Side-chain replacements in an antibody Fv modeled against a bacterial gliding motility-associated domain

A loop tyrosine, flanked by an arginine and a glycine, was the most distinctive residue of the site on the target, a bacterial gliding motility-associated C-terminal domain-containing protein. The binder was an antibody Fv. All structures and outcomes here were computed predictions, and none was measured in a laboratory.

Target sequence: MKVYKGPDIFVPNAFTPNNDGRNDVLKAIPVGIKVFKYFVIYNRYGEKIFHSTNPSQGWNGNLNGRLQPNGVFVWYAEGEDVNGKLITRKGTVLLLQ

Starting Fv: VH: DVQLQESGPSLVKPSQTLSLTCSVTGDSVDVGFWSWIRKFPGNRLEYMGYVFSSIDIYYNPSLKSRISITRDTSKNQYYLDLNSVTTEDTATYYCANQGLAYWGQGTLVTVSA VL: DIVLTQSPATLSVTPGNSVSLSCRASQSISDDLHWYQQKSHESPRLLIKAASSLLSGIPSRFSGSGSGTDFTLSINSVETEDFGMYFCQQAKEKPYTFGGGTKLEIK

Computed backbone of the complex, before any changes:
């Protein structure tokens, strides 16, 4: 059961991109967002490793065909609600293999 | 290819605000760590801070009460304001991005009466 | 703040010889150490990230090593274009800090 608490963007705090069919892709989950602007992921060195403007796309743990090391990555996501209000979120995600 | 270019005054009087613009092409300032760094006479480099979206802004504690870093996504620019400058703020100022892999050409700002 | 101490301050070398530049951190920074080259009247240029990862387009005569507190930038067979300043920088903890630099000059 979902209780609507206003517009938001959710991102899981961990995922396991090991092709077992579970938690293999990390996605932003927009709620009450009319215009999804971006979901981006950076490594600890500030290098952008994933960028999407489509909430149906997620990160599979790769950069240029190379699976990234286990560890903590930083994500940002942004969108606009129906009134044009900017909704911005950030957090961390643990990549586990 | 990302390009960054600083612009602004080369001379600022003590107690005034130093204001610089970084113009960006090849990437959007809407996303990313848009940073300012300065190099003092004598080759000392100082990381000043960054802006990433409306919610993640960082200022070096040595500058926290004086520094502001902002952006204008419609112009694809971001800005440095440094208040209450002294002669010790004389330096070459650089804008930079993406783990400091892309740097502007730098602009020398002299603070003197 | 994490202090990065670079040595030597100046290193004179004849082209064709190899050199090593040292960067020492005041506390462990794991591998979060980056090397920059800055030639006269130019902006800094990132050479190596994460202690040892050479950026695309940087000649293979450059290499980096180390972790924790002791880091080395090596240049095998120095060329005339390599003369200039070299800085290390840590991004393990804010505020991010730079070393004082090593000047590589022709002997």
């Amino acid at each position: 059961m979902k209780v609507y608490k206003g517009p938001d963007i959710f991102v899981p705090n961990a995922f396991t991109p090991n092709n077992d069919g579970r938690n293999d892709v990390l996605k932003a989950i927009p709620v009450g967002i009319k215009v999804f602007k971006y979901f981006v992921i950076y490594n600890r060195y500030g290098e952008k490793i994933f960028h999407s403007t489509n909430p149906s796309q997620g990160w599979n743990g790769n950069l240029n065909g190379r699976l990234q090391p286990n560890g903590v990555f930083v994500w940002y996501a942004e969108g606009e609600d129906v009134n044009g209000k900017l909704i911005t979120r950030k957090g961390t995600v643990l990549l586990l293999q | 290819d990302v390009q960054l270019q600083e612009s602004g005054p080369s001379l600022v009087k003590p107690s005034q605000t130093l204001s610089l613009t970084c113009s960006v092409t090849g990437d959007s300032v809407d996303v990313g760590f848009w940073s300012w760094i300065r190099k003092f006479p004598g080759n000392r480099l100082e990381y000043m801070g960054y802006v990433f979206s409306s919610i993640d802004i960082y200022y070096n504690p040595s500058l926290k009460s004086r520094i502001s870093i902002t952006r204008d996504t419609s112009k694809n620019q971001y800005y440095l304001d440094l208040n209450s400058v002294t002669t010790e703020d004389t330096a070459t100022y650089y804008c930079a991005n993406q783990g400091l892999a892309y740097w502007g050409q730098g602009t020398l700002v002299t603070v003197s009466a | 703040d994490i202090v990065l101490t670079q040595s030597p301050a100046t290193l004179s070398v004849t082209p064709g010889n190899s050199v090593s530049l040292s960067c020492r951190a005041s506390q462990s920074i794991s591998d979060d150490l980056h090397w920059y080259q800055q030639k006269s009247h130019e902006s800094p240029r990132l050479l190596i990230k994460a202690a040892s990862s050479l950026l695309s387009g940087i000649p293979s005569r450059f290499s980096g090593s180390g972790s924790g507190t002791d880091f080395t930038l090596s240049i095998n067979s120095v060329e005339t274009e390599d003369f200039g300043m070299y800085f290390c920088q840590q991004a393990k903890e804010k505020p991010y800090t730079f070393g004082g630099g090593t000047k590589l000059e022709i002997k």

Residues were numbered sequentially along each chain, without an antibody numbering scheme. The light chain surrounded that tyrosine, target Tyr45, while the heavy chain covered a strand surface bearing target Tyr38, Val40, Tyr42 and Tyr76. Each mutant was built from and compared with the baseline, the best design up to that point.

In terms of predicted binding, heavy-chain Asp30Val with Ser53Tyr was a large step backward. Asp30, in CDR-H1, had formed a salt bridge with target Lys37, which valine cannot make. Ser53, in CDR-H2, had only grazed target Tyr38 and Thr88, where a ring may have been too bulky. The mutant could not be placed reliably on the target, so both explanations remained inferences.

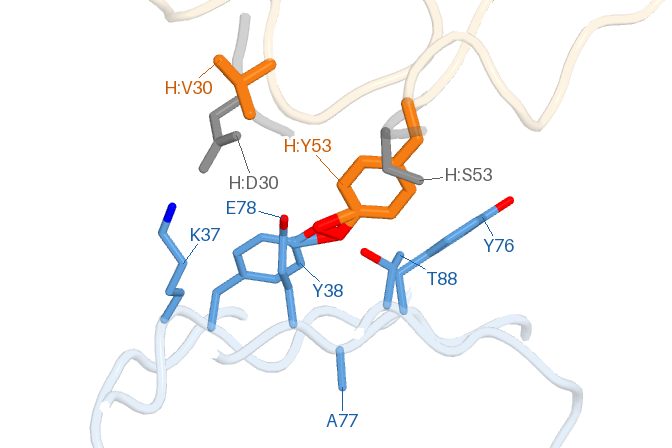
Heavy-chain Ser53Tyr and Asp30Val near target Lys37, Tyr38, Glu78 and Thr88, with old side chains in gray, new ones in orange and target residues in blue. Here and below, any dashes link polar atoms that lie close in one sampled model; the description keeps to bonds found in a majority of the models.

For modeled binding, heavy-chain Phe33Leu with light-chain Lys49Tyr and Ala50His was very harmful. Phe33 had rested against target Tyr42, Gly46 and Tyr76, framework Lys49 had paired with target Glu47, and Ala50 had lain against target Tyr45. No dependable complex emerged. Removing a ring, removing a charge or crowding the loop tyrosine could each have contributed.

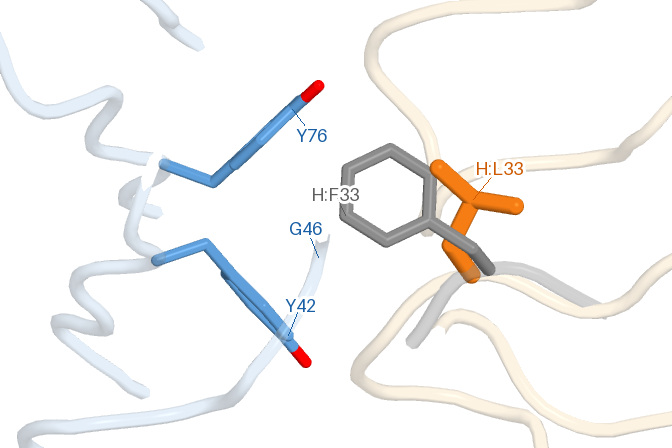
Heavy-chain Phe33Leu, laid onto the earlier design's pose, with target Tyr42, Gly46 and Tyr76.

With heavy-chain Asp30Glu and light-chain Asp32Thr, the Fv was predicted to bind more strongly. Glu30 kept the salt bridge to target Lys37 and added contact with target Tyr38, plausibly through its extra methylene, although it remained near the like charge of target Glu78. Thr32, in CDR-L1, lay against target Tyr45 as aspartate had. Both replacements entered the baseline.

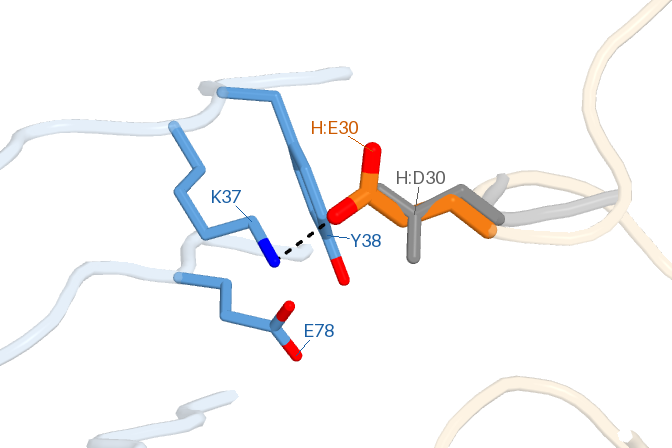
Heavy-chain Asp30Glu with target Lys37, Tyr38 and Glu78.

When heavy-chain Phe52Leu and light-chain Ser30Lys and Thr32Glu were introduced, predicted binding weakened sharply. Phe52, in CDR-H2, had contacted target Tyr42 and Tyr76, rings that leucine may cover less well. Ser30 had brushed target Arg44, which could repel a lysine, and Thr32 had adjoined target Tyr45. The mutant's position was too uncertain to separate these effects.

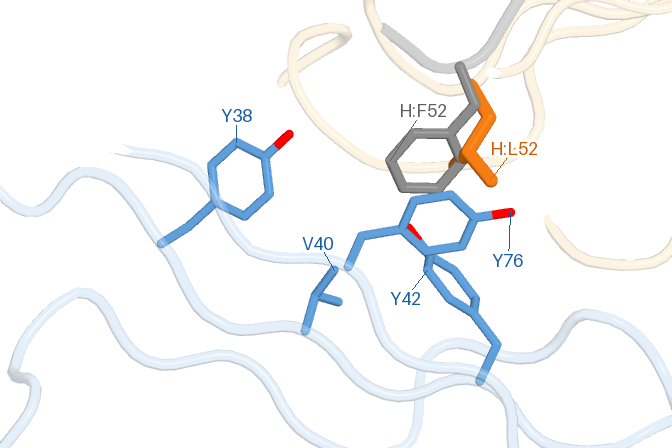
Heavy-chain Phe52Leu with target Tyr38, Val40, Tyr42 and Tyr76.

When heavy-chain Gln98Asn and light-chain Asp31Ser and Thr32Asp were modeled, the complex was stabilized. Gln98, in CDR-H3, had hardly reached target Gly46 and Lys48, whereas the shorter Asn98 lay against target Glu47 and hydrogen-bonded to the Lys48 backbone. In the light chain, the salt bridge to target Arg44 and hydrogen bond to target Tyr45 passed from Asp31 to the restored Asp32, leaving Ser31 with little contact.

Elsewhere, heavy-chain Asp27 paired with target Lys48, heavy-chain Gly99 formed a backbone-to-backbone hydrogen bond with target Gly46, and light-chain Ala91 met target Tyr45. The loop thus appeared more closely held, and all three replacements were carried forward.

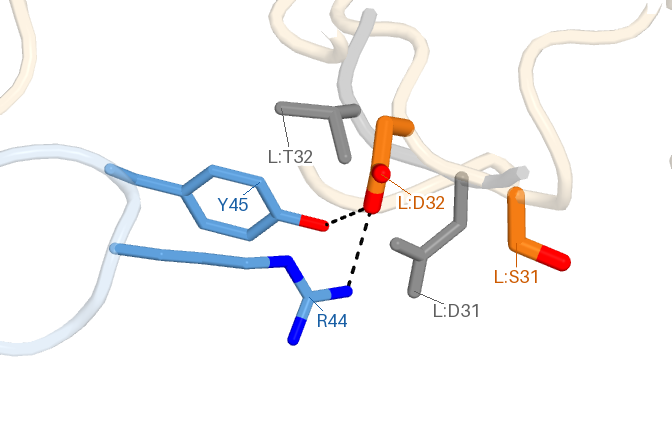
Light-chain Thr32Asp and Asp31Ser with target Arg44 and Tyr45.

In terms of computed binding, heavy-chain Ser53Arg with Asn98Ser was a major setback. Arg53 reached target Tyr38 and formed a salt bridge with target Glu78, but Ser98 lost asparagine's hold on target Glu47 and the Lys48 backbone. Heavy-chain Ile55 gained contact with target Tyr76, while heavy-chain Glu30 left target Tyr38 and Val31 left target Val40. The new ion pair apparently did not offset the looser fit.

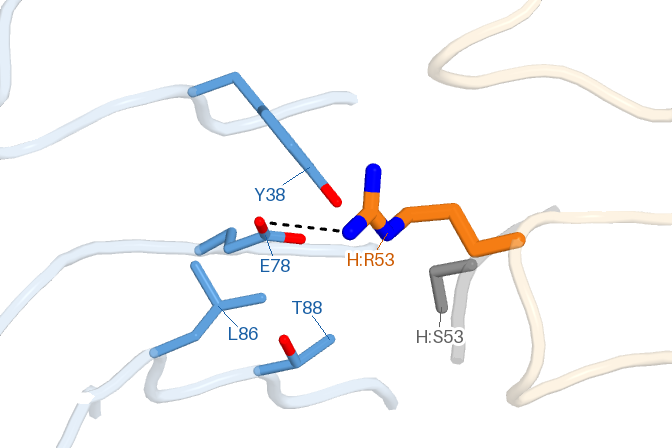
Heavy-chain Ser53Arg with target Tyr38, Glu78, Leu86 and Thr88.

For predicted binding, heavy-chain Val31Thr with Phe33Tyr was beneficial. Thr31 preserved valine's contacts with target Tyr38 and Val40 and added a hydrogen bond to target Tyr42. Tyr33 preserved the ring contacts with target Tyr42, Gly46 and Tyr76 and added a hydrogen bond to Tyr76. Each supplied a hydroxyl with little change of shape, which probably suited a surface of tyrosines. The pair joined the baseline.

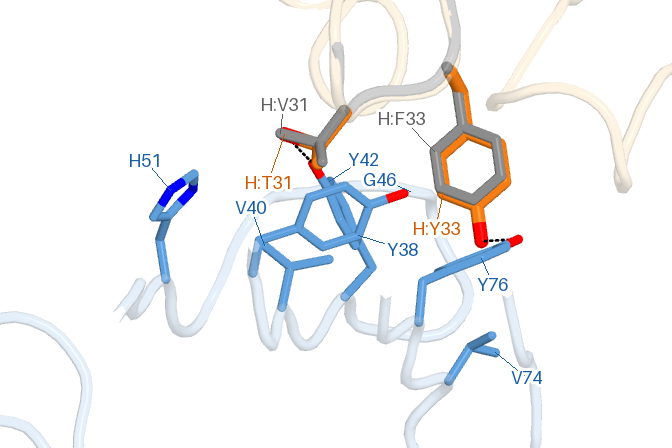
Heavy-chain Val31Thr and Phe33Tyr with target Tyr38, Val40, Tyr42, Gly46 and Tyr76.

With heavy-chain Gly32Asn and Gly99Val, the Fv was expected to bind much less strongly. Asn32 kept glycine's backbone hydrogen bond to target Tyr42 and added another, but Val99 exchanged the backbone bond with target Gly46 for contact with target Glu47. Heavy-chain Thr31 lost target Val40 and its bond to Tyr42, and heavy-chain Asn98 lost contact with Glu47. The added side chains may have prevented close approach.

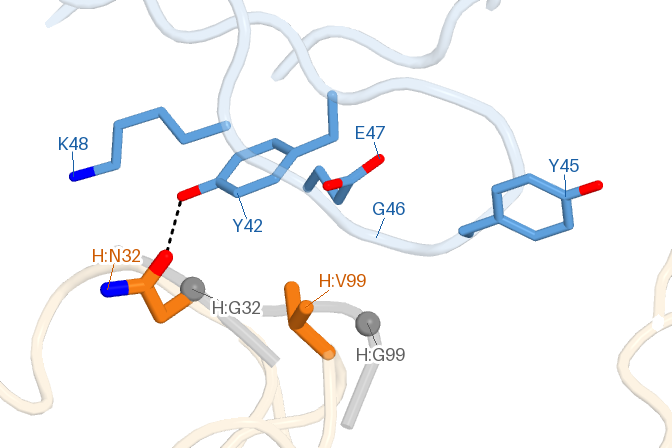
Heavy-chain Gly99Val and Gly32Asn with target Tyr42, Gly46 and Glu47.

When heavy-chain Tyr33Lys and Ser53Thr were introduced, modeled binding fell steeply. No reliable arrangement was found. Lysine put a flexible, charged chain where a ring had fitted among target Tyr42, Gly46 and Tyr76. This seemed a likelier cause than the small change at position 53, which had scarcely touched the target.

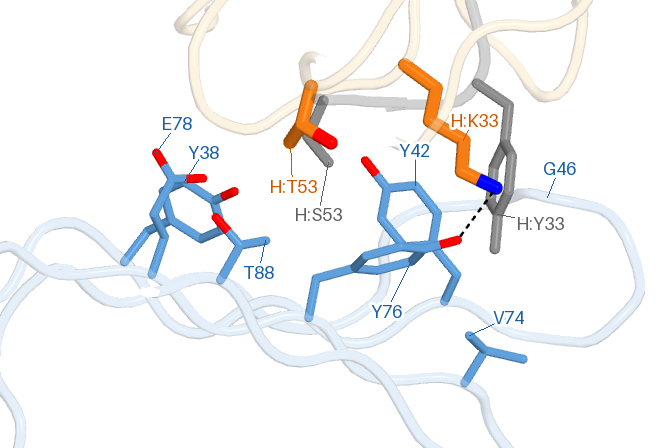
Heavy-chain Tyr33Lys and Ser53Thr with target Tyr38, Tyr42, Gly46, Tyr76 and Thr88.

When heavy-chain Asp27Glu and Phe52Leu were modeled, the complex was greatly destabilized. Glu27 retained the salt bridge to target Lys48, and Leu52 still touched target Tyr42 and Tyr76. However, heavy-chain Tyr33 lost all contact with Tyr76, and the hydrogen bond of heavy-chain Thr31 moved from Tyr42 to Lys48. Both Leu52 mutants fared badly, suggesting that phenylalanine supported its neighbors, although it was never replaced alone.

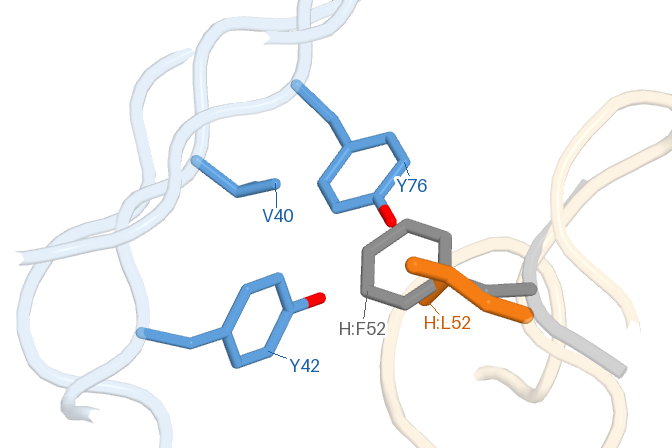
Heavy-chain Phe52Leu with target Val40, Tyr42 and Tyr76.

In terms of predicted binding, heavy-chain Ser54Pro with Asp56Glu was a step backward. Position 54 made no lasting target contact with either residue. Glu56 kept the hydrogen bond to target Tyr76 and the salt bridge to target Lys90 but no longer nestled against them, although heavy-chain Ile55 now touched Tyr76. The longer acid may have fitted less snugly, or proline may have strained CDR-H2.

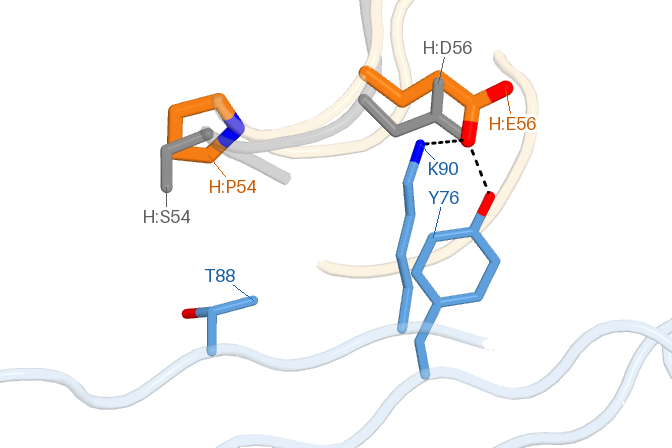
Heavy-chain Asp56Glu and Ser54Pro with target Tyr76, Thr88 and Lys90.

For computed binding, heavy-chain Asp27Asn with Ser53Asn was essentially inconsequential. Asn27 gave up the salt bridge to target Lys48, while Asn53 formed a hydrogen bond to target Tyr38 that serine had lacked. The changes may have canceled, or both may have mattered little. The baseline was kept.

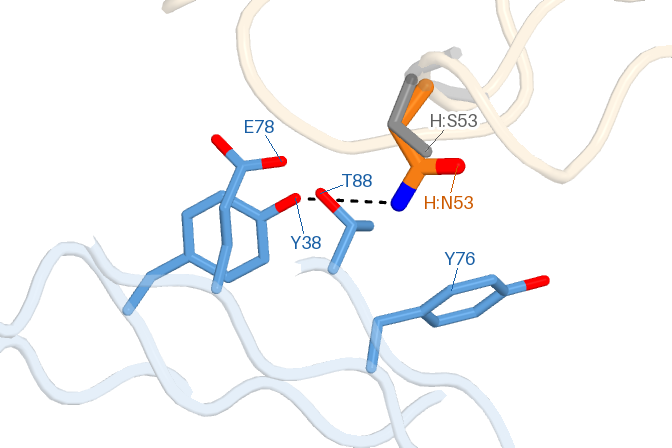
Heavy-chain Ser53Asn with target Tyr38, Tyr76, Glu78 and Thr88.

With heavy-chain Tyr33Trp and light-chain His34Val and Ala50Asp, the Fv was predicted to bind far less strongly. Trp33 reproduced tyrosine's contacts, and Asp50 gained a salt bridge to target Arg44 and a hydrogen bond to target Tyr45. Val34, however, lost histidine's contact with Tyr45, and heavy-chain Asn98 and Gly99 lost their hold on target Gly46, Glu47 and Lys48. Displacement of CDR-H3 from the loop probably outweighed the gains.

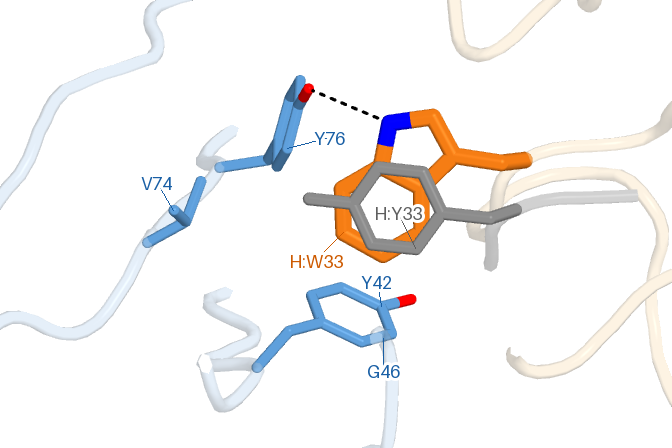
Heavy-chain Tyr33Trp with target Tyr42, Gly46, Val74 and Tyr76.

When heavy-chain Gly99Leu and light-chain Asp32Ser were introduced, predicted binding weakened. Leu99 touched target Tyr45 and Glu47 but, like valine, lacked the backbone bond to target Gly46. Ser32 lost the acid's bonds to target Arg44 and Tyr45. In the heavy chain, Asp27 lost its salt bridge, Thr31 its hydrogen bond and Asn98 its contact with Glu47, suggesting a wider shift.

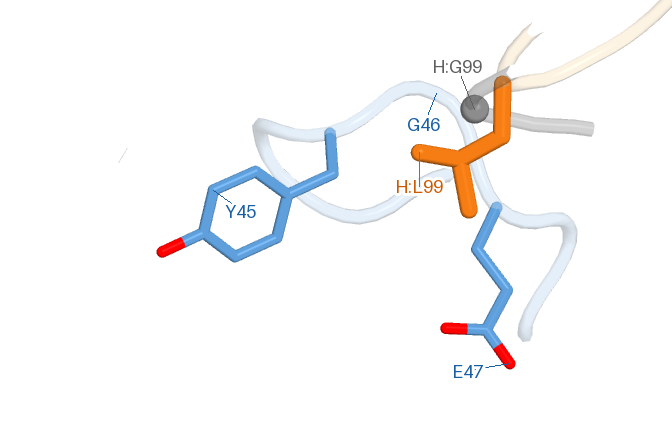
Heavy-chain Gly99Leu with target Tyr45, Gly46 and Glu47.

When heavy-chain Ser53Tyr and Gly99Gln were modeled, the complex was severely destabilized. Its geometry could not be determined with confidence. Ser53 had made only glancing contact, whereas Gly99 had bonded to target Gly46. Every side chain tried at position 99 accompanied a loss, consistent with limited room there, although Tyr53 had also appeared in an earlier poor mutant.

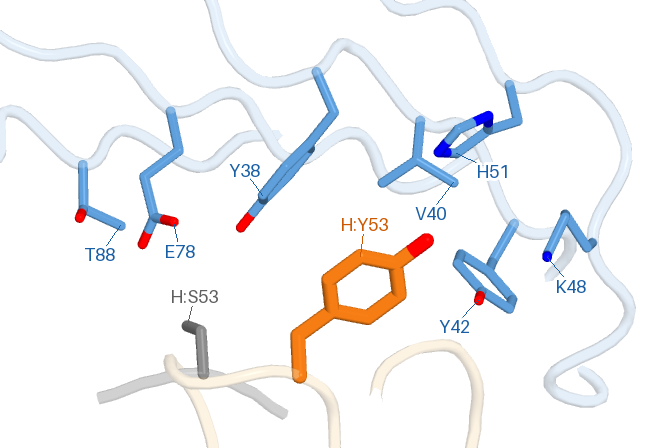
Heavy-chain Ser53Tyr with target Tyr38, Val40, Glu78 and Thr88.

In terms of modeled binding, heavy-chain Thr31Asp with light-chain Tyr96Arg was a large step down. No trustworthy placement was obtained. Aspartate brought a charge to where threonine had met target Tyr38, Val40 and Tyr42, and burying it there could be costly. In CDR-L3, Tyr96 had skirted target Arg44, which might repel a second arginine.

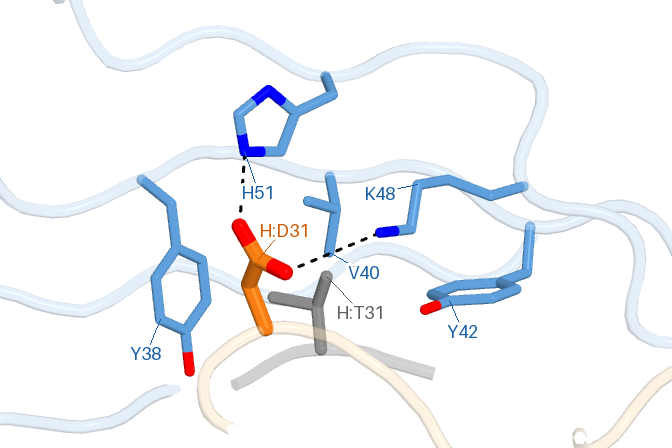
Heavy-chain Thr31Asp with target Tyr38, Val40 and Tyr42.

For predicted binding, heavy-chain Ile55Glu with light-chain Ser53Thr and Tyr96Trp was highly detrimental. Ile55 had lain along target Thr88, Arg89 and Lys90, but Glu55 made no stable contact despite those basic residues, suggesting that this patch favored nonpolar packing. Light-chain position 53 stayed clear of the target, and Trp96 gained contact with target Tyr45.

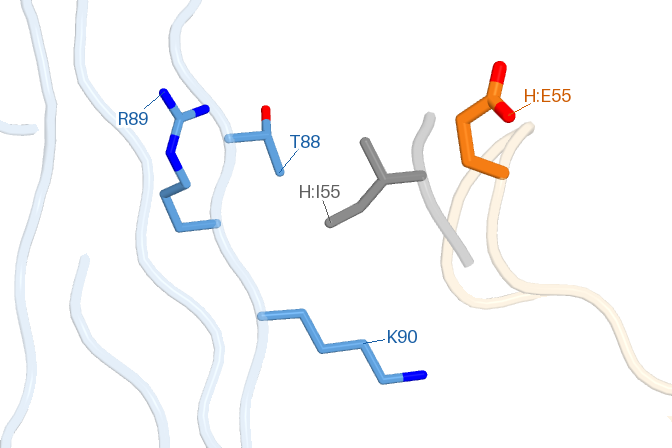
Heavy-chain Ile55Glu with target Thr88, Arg89 and Lys90.

With heavy-chain Thr31Asn and Tyr33Phe, the Fv was expected to bind much more weakly. Asn31 kept threonine's contacts and added a hydrogen bond to target Lys48, while Phe33 kept the ring contacts but lost the bond to target Tyr76. That hydroxyl may have mattered, but earlier baselines had tolerated phenylalanine, and the contacts did not explain so large a decline.

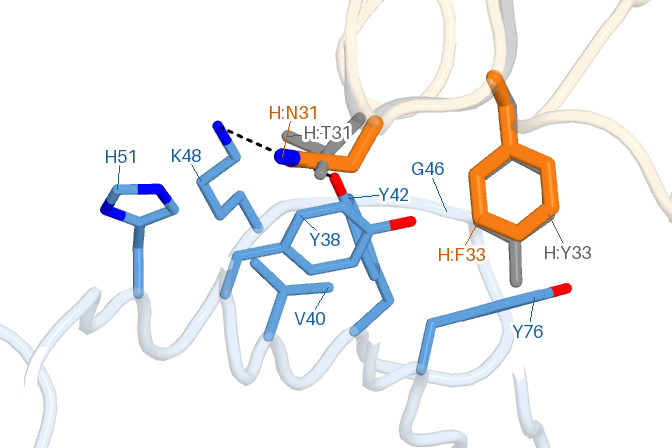
Heavy-chain Thr31Asn and Tyr33Phe with target Tyr38, Val40, Tyr42, Lys48 and Tyr76.

The best design overall carried heavy-chain Asp30Glu, Val31Thr, Phe33Tyr and Gln98Asn and light-chain Asp31Ser. It was predicted to bind far better than the starting Fv, and its interface was modeled with confidence.

Final Fv: VH: DVQLQESGPSLVKPSQTLSLTCSVTGDSVETGYWSWIRKFPGNRLEYMGYVFSSIDIYYNPSLKSRISITRDTSKNQYYLDLNSVTTEDTATYYCANNGLAYWGQGTLVTVSA VL: DIVLTQSPATLSVTPGNSVSLSCRASQSISSDLHWYQQKSHESPRLLIKAASSLLSGIPSRFSGSGSGTDFTLSINSVETEDFGMYFCQQAKEKPYTFGGGTKLEIK

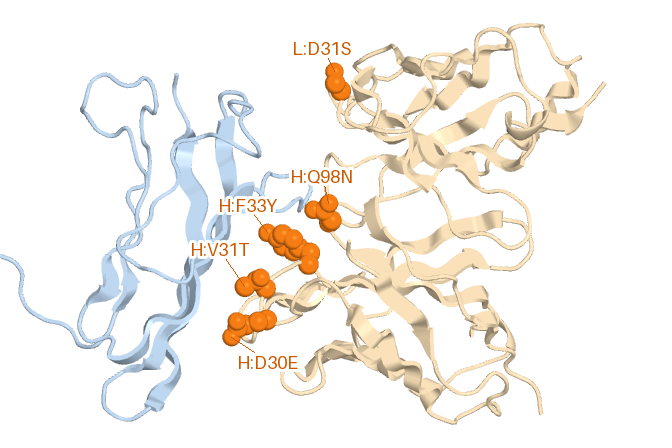
The final complex, with the target in pale blue, the binder in pale orange and side chains that differ from the start as orange spheres.

Because replacements were always combined, individual preferences remained inferences. On the target strands, the predictions favored heavy-chain Tyr33 and Phe52 against Tyr42 and Tyr76, a compact hydroxyl-bearing heavy-chain Thr31 beside Tyr38 and Val40, and nonpolar heavy-chain Ile55 along Thr88 to Lys90. They favored acids at the edges, with heavy-chain Glu30 reaching target Lys37 and the shorter Asp56 meeting target Lys90. At the target loop, they favored heavy-chain Asn98 and Gly99 for backbone hydrogen bonds, light-chain Asp32 for Arg44 and Tyr45, light-chain His34 and Ala50 around Tyr45, and light-chain Lys49 for Glu47.

The predictions disfavored mutants with nonaromatic residues at heavy-chain 33 or 52, a side chain at heavy-chain 99, bulk at heavy-chain 53, or an acid at heavy-chain 31 or 55. New salt bridges and hydrogen bonds did not improve predicted binding when they came with a looser fit around the target's tyrosines or loop backbone.